The target is an HxlR-family DNA-binding transcriptional regulator.

Target sequence: MNEFSFDQKKIFIAHRIISTKWNIHILFILSHGPSKFSEILHIIPSISDTSLSRCLKGLQTDGIVKKTVSMDRPLQIVYELTPKGLSLAEIIPYLVIWTGIVDPYKKVNAQYPNCKIINRQ

Starting minibinder: PPPPGMSPRRRRFAEIFFEARRMLGRVMSDDEFDEKVRELRRRFPDLSDDEAFIYVAMAYAALQ

Modelled complex:
Amino acid sequence: MNEFSFDQKKIFIAHRIISTKWNIHILFILSHGPSKFSEILHIIPSISDTSLSRCLKGLQTDGIVKKTVSMDRPLQIVYELTPKGLSLAEIIPYLVIWTGIVDPYKKVNAQYPNCKIINRQ
Amino acid sequence: PPPPGMSPRRRRFAEIFFEARRMLGRVMSDDEFDEKVRELRRRFPDLSDDEAFIYVAMAYAALQ
């Protein structure tokens, strides 16, 4: 079916993102809304300022995260997922739920009704 | 006028995630983990089993 085609750039981006320790957490946090740098630091206690800065820069370069100016007062710089980043973040519930499956024959989609990828089936 | 702050969705995420983080130790048995998932659901009854597991698992990994 032509709706699904391989994109070499996406597979390499996916490999890089999954292999970097905190990227999944950053995606998870940002999938729940825009966040300031300090808020992300506070949520992930083991990450250093330097590591978070490096992770966010990599995610920006890959087109997954963007900086925006919040319309809240006072005006603030926040990080948020791009549309590409939002679609990638949909895999996080699937990956995490997989770690909790006790019966290896149980279908993931039958156990996880809140995952949009699963619920399309 | 309401104070400036994070969105309601982001605020709810932070509330649940910090509660999950507070109840976890760095070393836990599988049974203790399952108990913490149930405890999080009692604290936030609107969470599904899947959501509670995700919060607890991600909070556990954030401590490592």

All structures and binding changes here are computed predictions, unconfirmed by measurement.

Step 1. Which binds more strongly, the binder with F33A or the starting design, our first reference?

Prediction: The variant appears stronger and becomes the reference. Neither phenylalanine nor alanine at this helix 2 position makes lasting contact with the target, so contacts do not explain the gain.

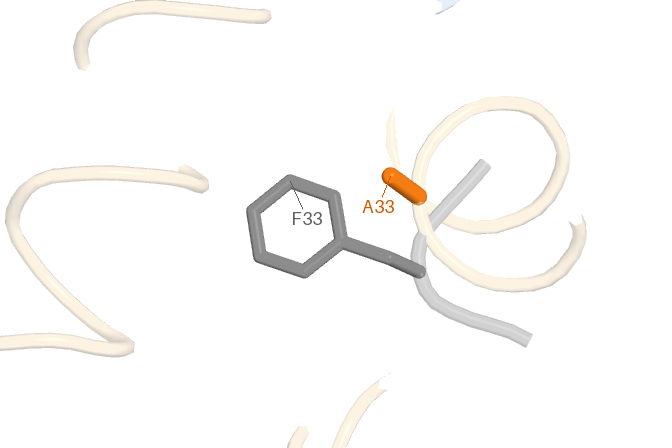
F33A, with no target residue near enough to draw; close-ups show old side chains in gray, new ones in orange and target residues in blue. In every panel, a dashed line is a polar contact in that particular model; the text follows the consensus of the predictions, so the two can differ.

Step 2. In which direction does R21M move binding?

Prediction: Sharply downward. On binder helix 1, R21 hydrogen-bonds to the backbone of target H42 and I43 and rests against P45. Methionine's side chain cannot donate those bonds, which may be why the variant finds no reliable placement.

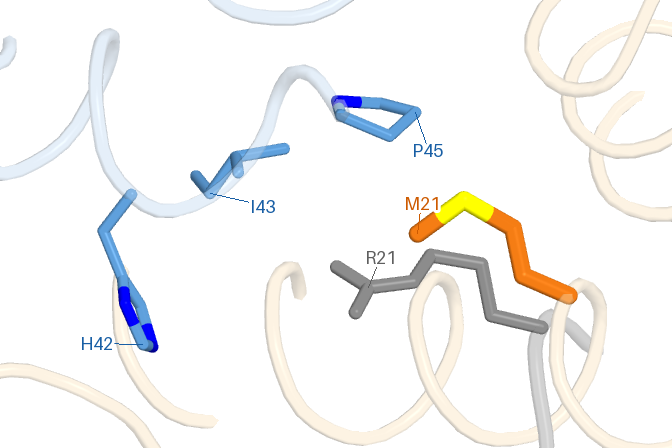
R21M beside target H42, I43 and P45.

Step 3. Is the D30V variant a stronger binder than the reference?

Prediction: No, far weaker. D30, on binder helix 2, has no persistent target contact, yet the variant cannot be docked with confidence. Valine might disturb the binder's own fold, but the contacts give no answer.

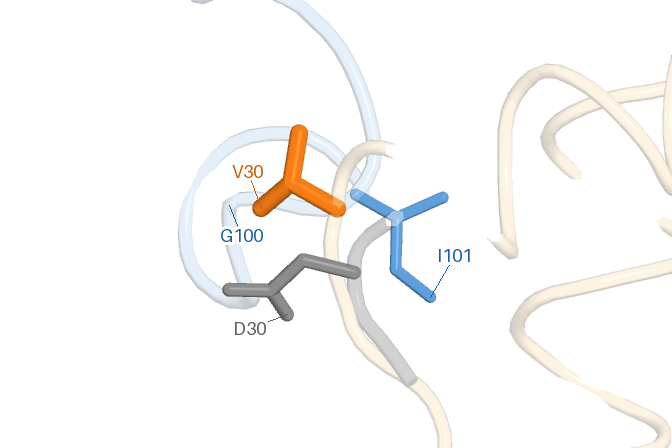
D30V with target G100 and I101.

Step 4. Is I54V better, worse or the same for binding?

Prediction: Better, and the swap is kept. On binder helix 3, valine retains isoleucine's contacts with target F28, P93, V96 and I97 and adds Y112. The smaller branched side chain may let the helix settle more comfortably on this hydrophobic patch.

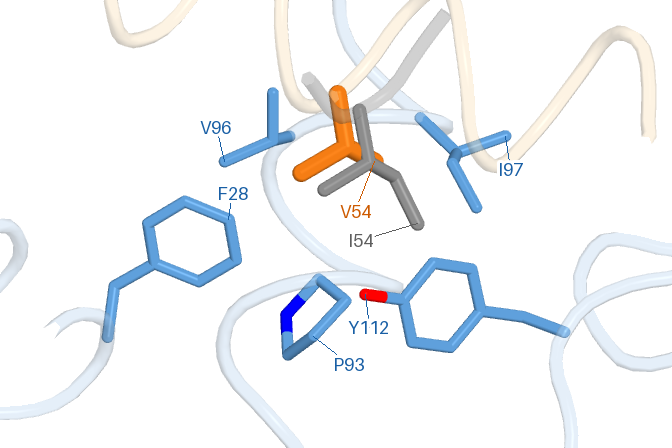
I54V among target F28, P93, V96, I97 and Y112.

Step 5. Would a variant with M58V and A61L bind less well than the reference?

Prediction: Yes, much less well, with no convincing bound arrangement. On binder helix 3, M58 lies against target I24, H25, F28 and V96, its backbone hydrogen-bonding to H25, while binder A61 grazes target W22 and H25. Valine may reach too little or leucine may crowd; the two effects cannot be separated.

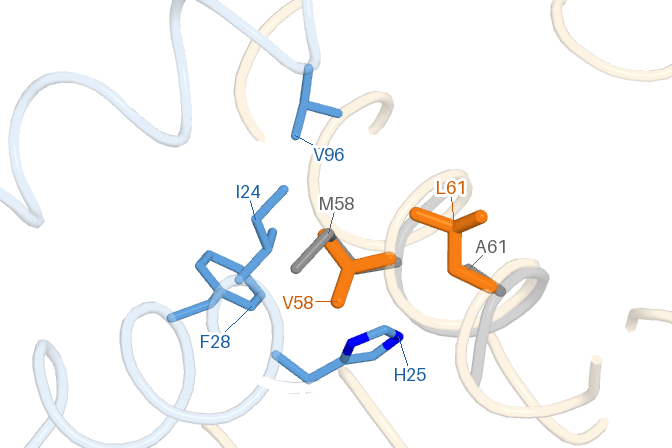
M58V and A61L with target I24, H25, F28 and V96.

Step 6. Would R10K with E51Y make the binder better?

Prediction: Probably, yes, and both carry forward. On helix 1, K10 keeps arginine's contact with target H32 and hydrogen bond to S35, adds contact with G33, and trades a backbone bond with H32 for bonds to the I29 and G33 backbones. On helix 3, E51 touches target Y112, whereas Y51 meets F28 and P93, a nonpolar surface that plausibly suits a ring. This step alone credits neither swap.

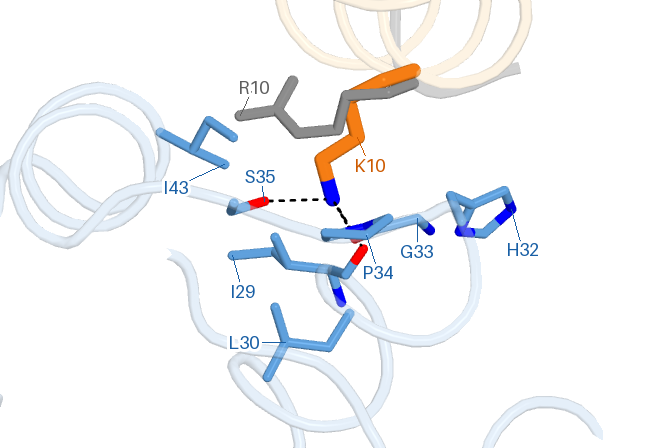
R10K with target I29, L30, H32, G33, P34, S35 and I43.

Step 7. Which holds the target more strongly, the A62Y variant or the reference?

Prediction: The reference, by a wide margin. On binder helix 3, A62 nestles against target I44, and its backbone hydrogen-bonds to H25 and S46. Tyrosine is probably too bulky for so close an approach, and the variant's position on the target becomes uncertain.

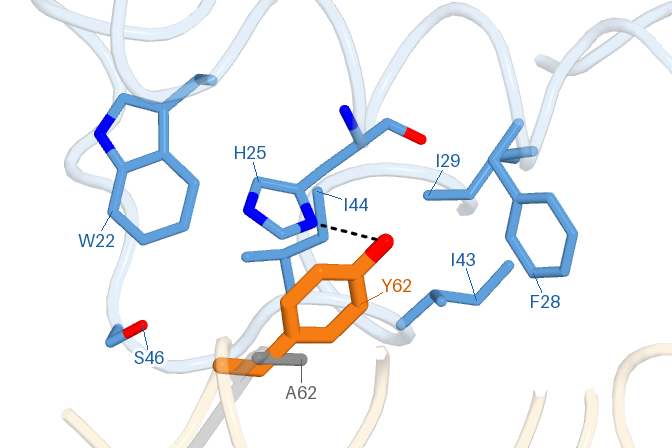
A62Y amid target W22, H25, F28, I29, I43, I44 and S46.

Step 8. Which way does binding shift with A14L, F53Y and M58L together?

Prediction: Upward, and all three join the reference. On helix 1, L14 reaches target I43, where alanine has no regular partner. On helix 3, Y53 preserves the ring's contacts with target V96, I97 and G100 and adds a hydrogen bond to T99. Binder L58 keeps methionine's interactions with target H25, F28 and V96 but loses I24.

Meanwhile, binder K10 gives up target I29, H32 and G33 for a bond to the P34 backbone and a salt bridge with E39. Any of these changes could contribute.

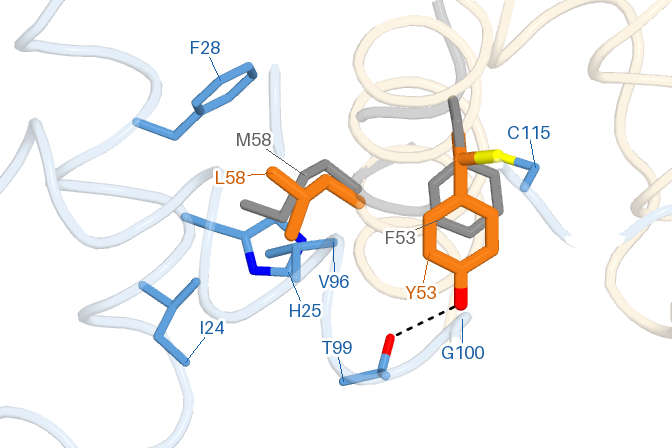
M58L and F53Y with target I24, H25, F28, V96, T99, G100 and C115.

Step 9. Do F17A, D30Q and L58W give a stronger binder?

Prediction: No, a far weaker one, lacking a dependable binding mode. F17A removes a helix 1 ring that covers target I43, and L58W puts a large ring where leucine fits against target H25, F28 and V96. Either could hurt, as could replacing binder D30, despite its lack of a stable target partner.

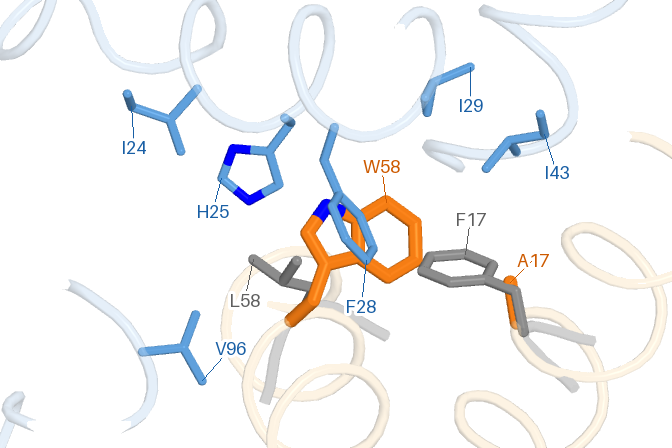
L58W and F17A with target I24, H25, F28, I29, I43 and V96.

Step 10. Is Y51E better than the reference, worse or the same?

Prediction: Worse, so tyrosine stays. The restored glutamate loses the contact with target P93 and finds no lasting substitute, and binder Y53 loses its bond to target T99. This lone reversal suggests that Y51 contributes to the gain in step 6.

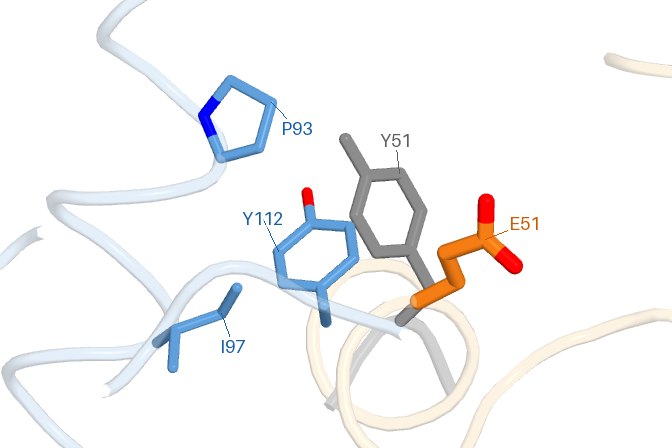
Y51E near target P93, I97 and Y112.

Step 11. Would the binder hold less well with R21N, D30E and D34F?

Prediction: Yes, far less well, and no trustworthy complex emerges. Asparagine is probably too short to reproduce arginine's bonds to target H42 and I43. Binder D30 and D34, on helix 2, do not consistently touch the target, but their swaps may share the blame.

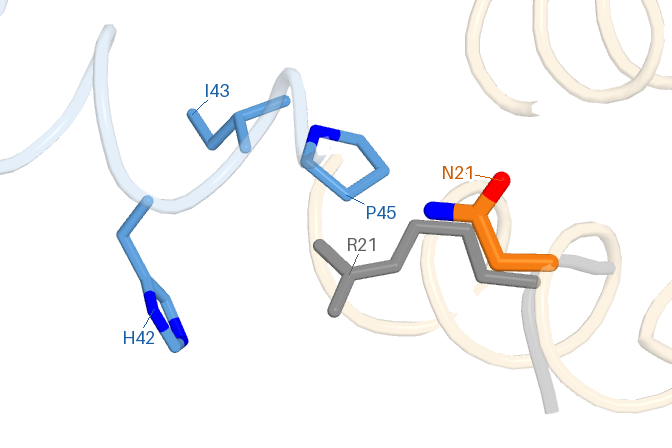
R21N beside target H42, I43 and P45.

Step 12. Would R9T, R21A and Y55F improve the binder?

Prediction: Probably not; it looks much worse and has no clear placement. On helix 1, R9 bonds to the backbone of target S31 and leans on H32; on helix 3, Y55 touches target F28. Losing binder R21's bonds is a likely cause, given step 2, though the other swaps are not tested alone.

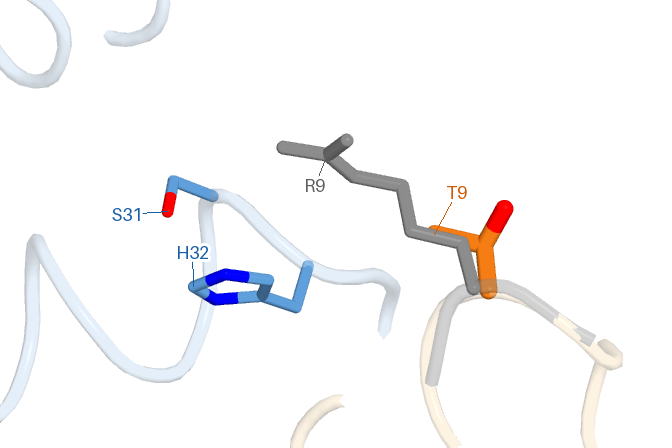
R9T, overlaid on the reference's pose, with target S31 and H32.

Step 13. Which binds more tightly, the reference or a variant with D34A, D49E and D50A?

Prediction: The reference. Binder positions 34 and 49 lack sustained target contacts before and after, and position 50, on helix 3, touches target I97 either way. The contacts leave this loss unexplained.

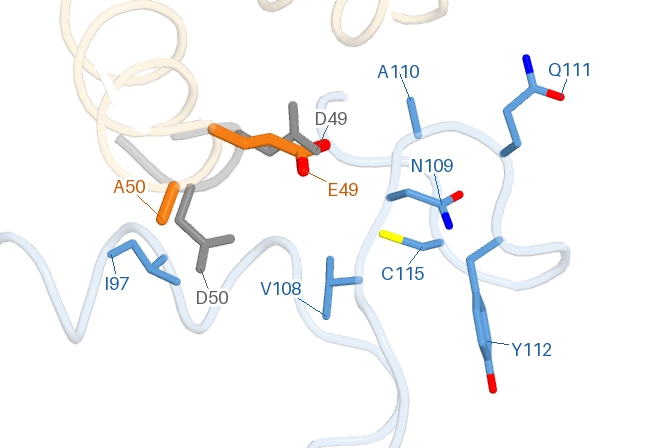
D50A and D49E with target residues including I97, Q111 and Y112.

Step 14. In which direction does D34Y take binding?

Prediction: Downward. Neither aspartate nor tyrosine engages the target steadily from this helix 2 position, so the ring adds no packing and the cause of the decline is unclear.

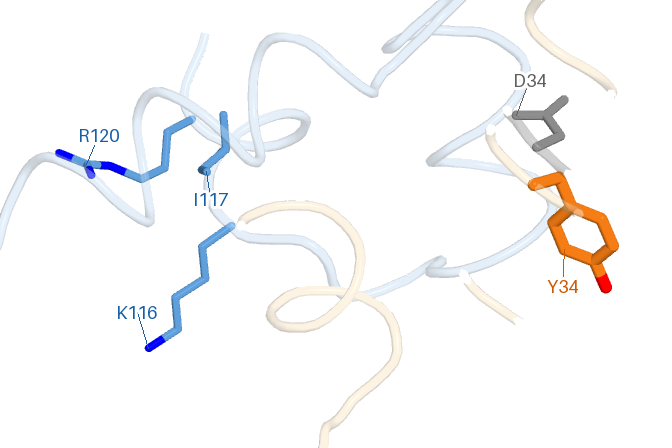
D34Y with target K116, I117 and R120.

Step 15. Is the V54M variant stronger than the reference?

Prediction: No, far weaker. Methionine still meets target F28, P93 and V96 but loses I97, and binder Y53 shifts its packing from target V96 to T99. Together with step 4, this suggests that the patch prefers a compact side chain.

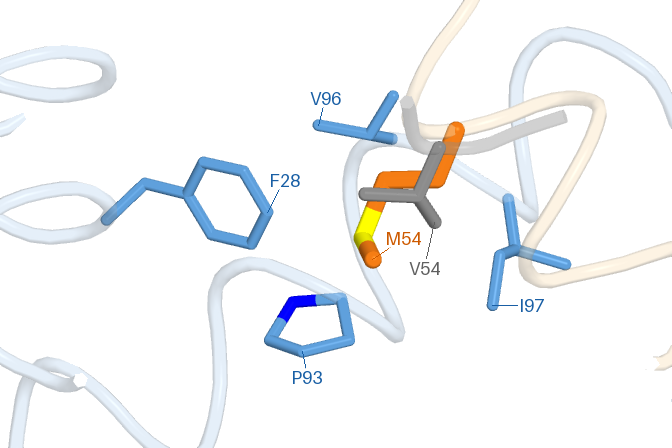
V54M among target F28, P93, V96 and I97.

Step 16. With R21F and A57Q, is binding better, worse or the same?

Prediction: Much worse. Binder F21 still touches target P45 but cannot supply the bonds to H42 and I43. On helix 3, Q57 presses on target V96, which alanine only brushes. The missing bonds are a plausible cause, though crowding by glutamine remains possible.

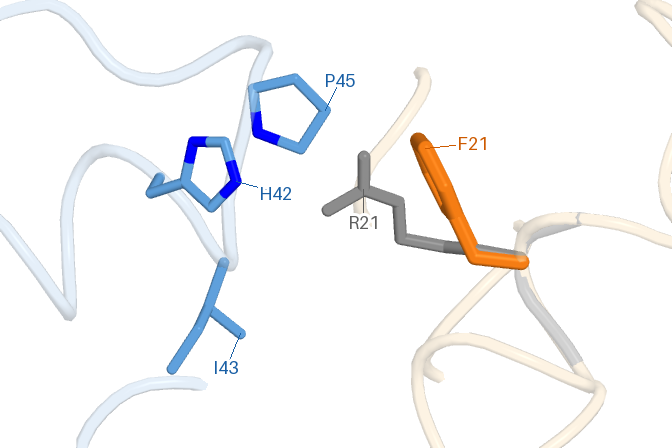
R21F beside target H42, I43 and P45.

The best design carries R10K, A14L, F33A, E51Y, F53Y, I54V and M58L, and is predicted to bind far better than the start, with a confidently modelled interface.

Final sequence: PPPPGMSPRKRRFLEIFFEARRMLGRVMSDDEADEKVRELRRRFPDLSDDYAYVYVALAYAALQ

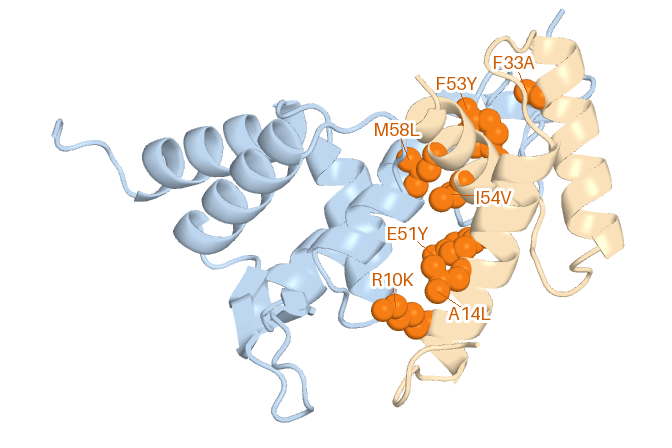
The whole final complex, with the target pale blue, the binder pale orange and side chains that differ from the start as orange spheres.

For this target, the predictions favor two helices with hydrophobic faces and polar anchors. On binder helix 1, F13 covers target F28, I29 and H32, while binder L14, F17 and F18 gather around target I43. Long, positive hydrogen-bond donors flank them: R9 for target S31, K10 for target P34 and E39, and especially R21 for the backbone of target H42 and I43.

On helix 3, they favor compact V54 and aliphatic L58 against the target surface around F28 and V96. Tyrosines complete this face, with Y51 on target P93, Y55 on target F28 and Y53 bonding to target T99. Position 62 is best kept small, with its backbone near target S46.

The predictions argue against replacing binder R21, or placing methionine at 54, glutamate at 51 or a bulky ring at 62. Helix 2 also calls for care despite lacking steady target contacts: F33A is favored, but every variant that alters D30 or D34 is predicted to bind less well.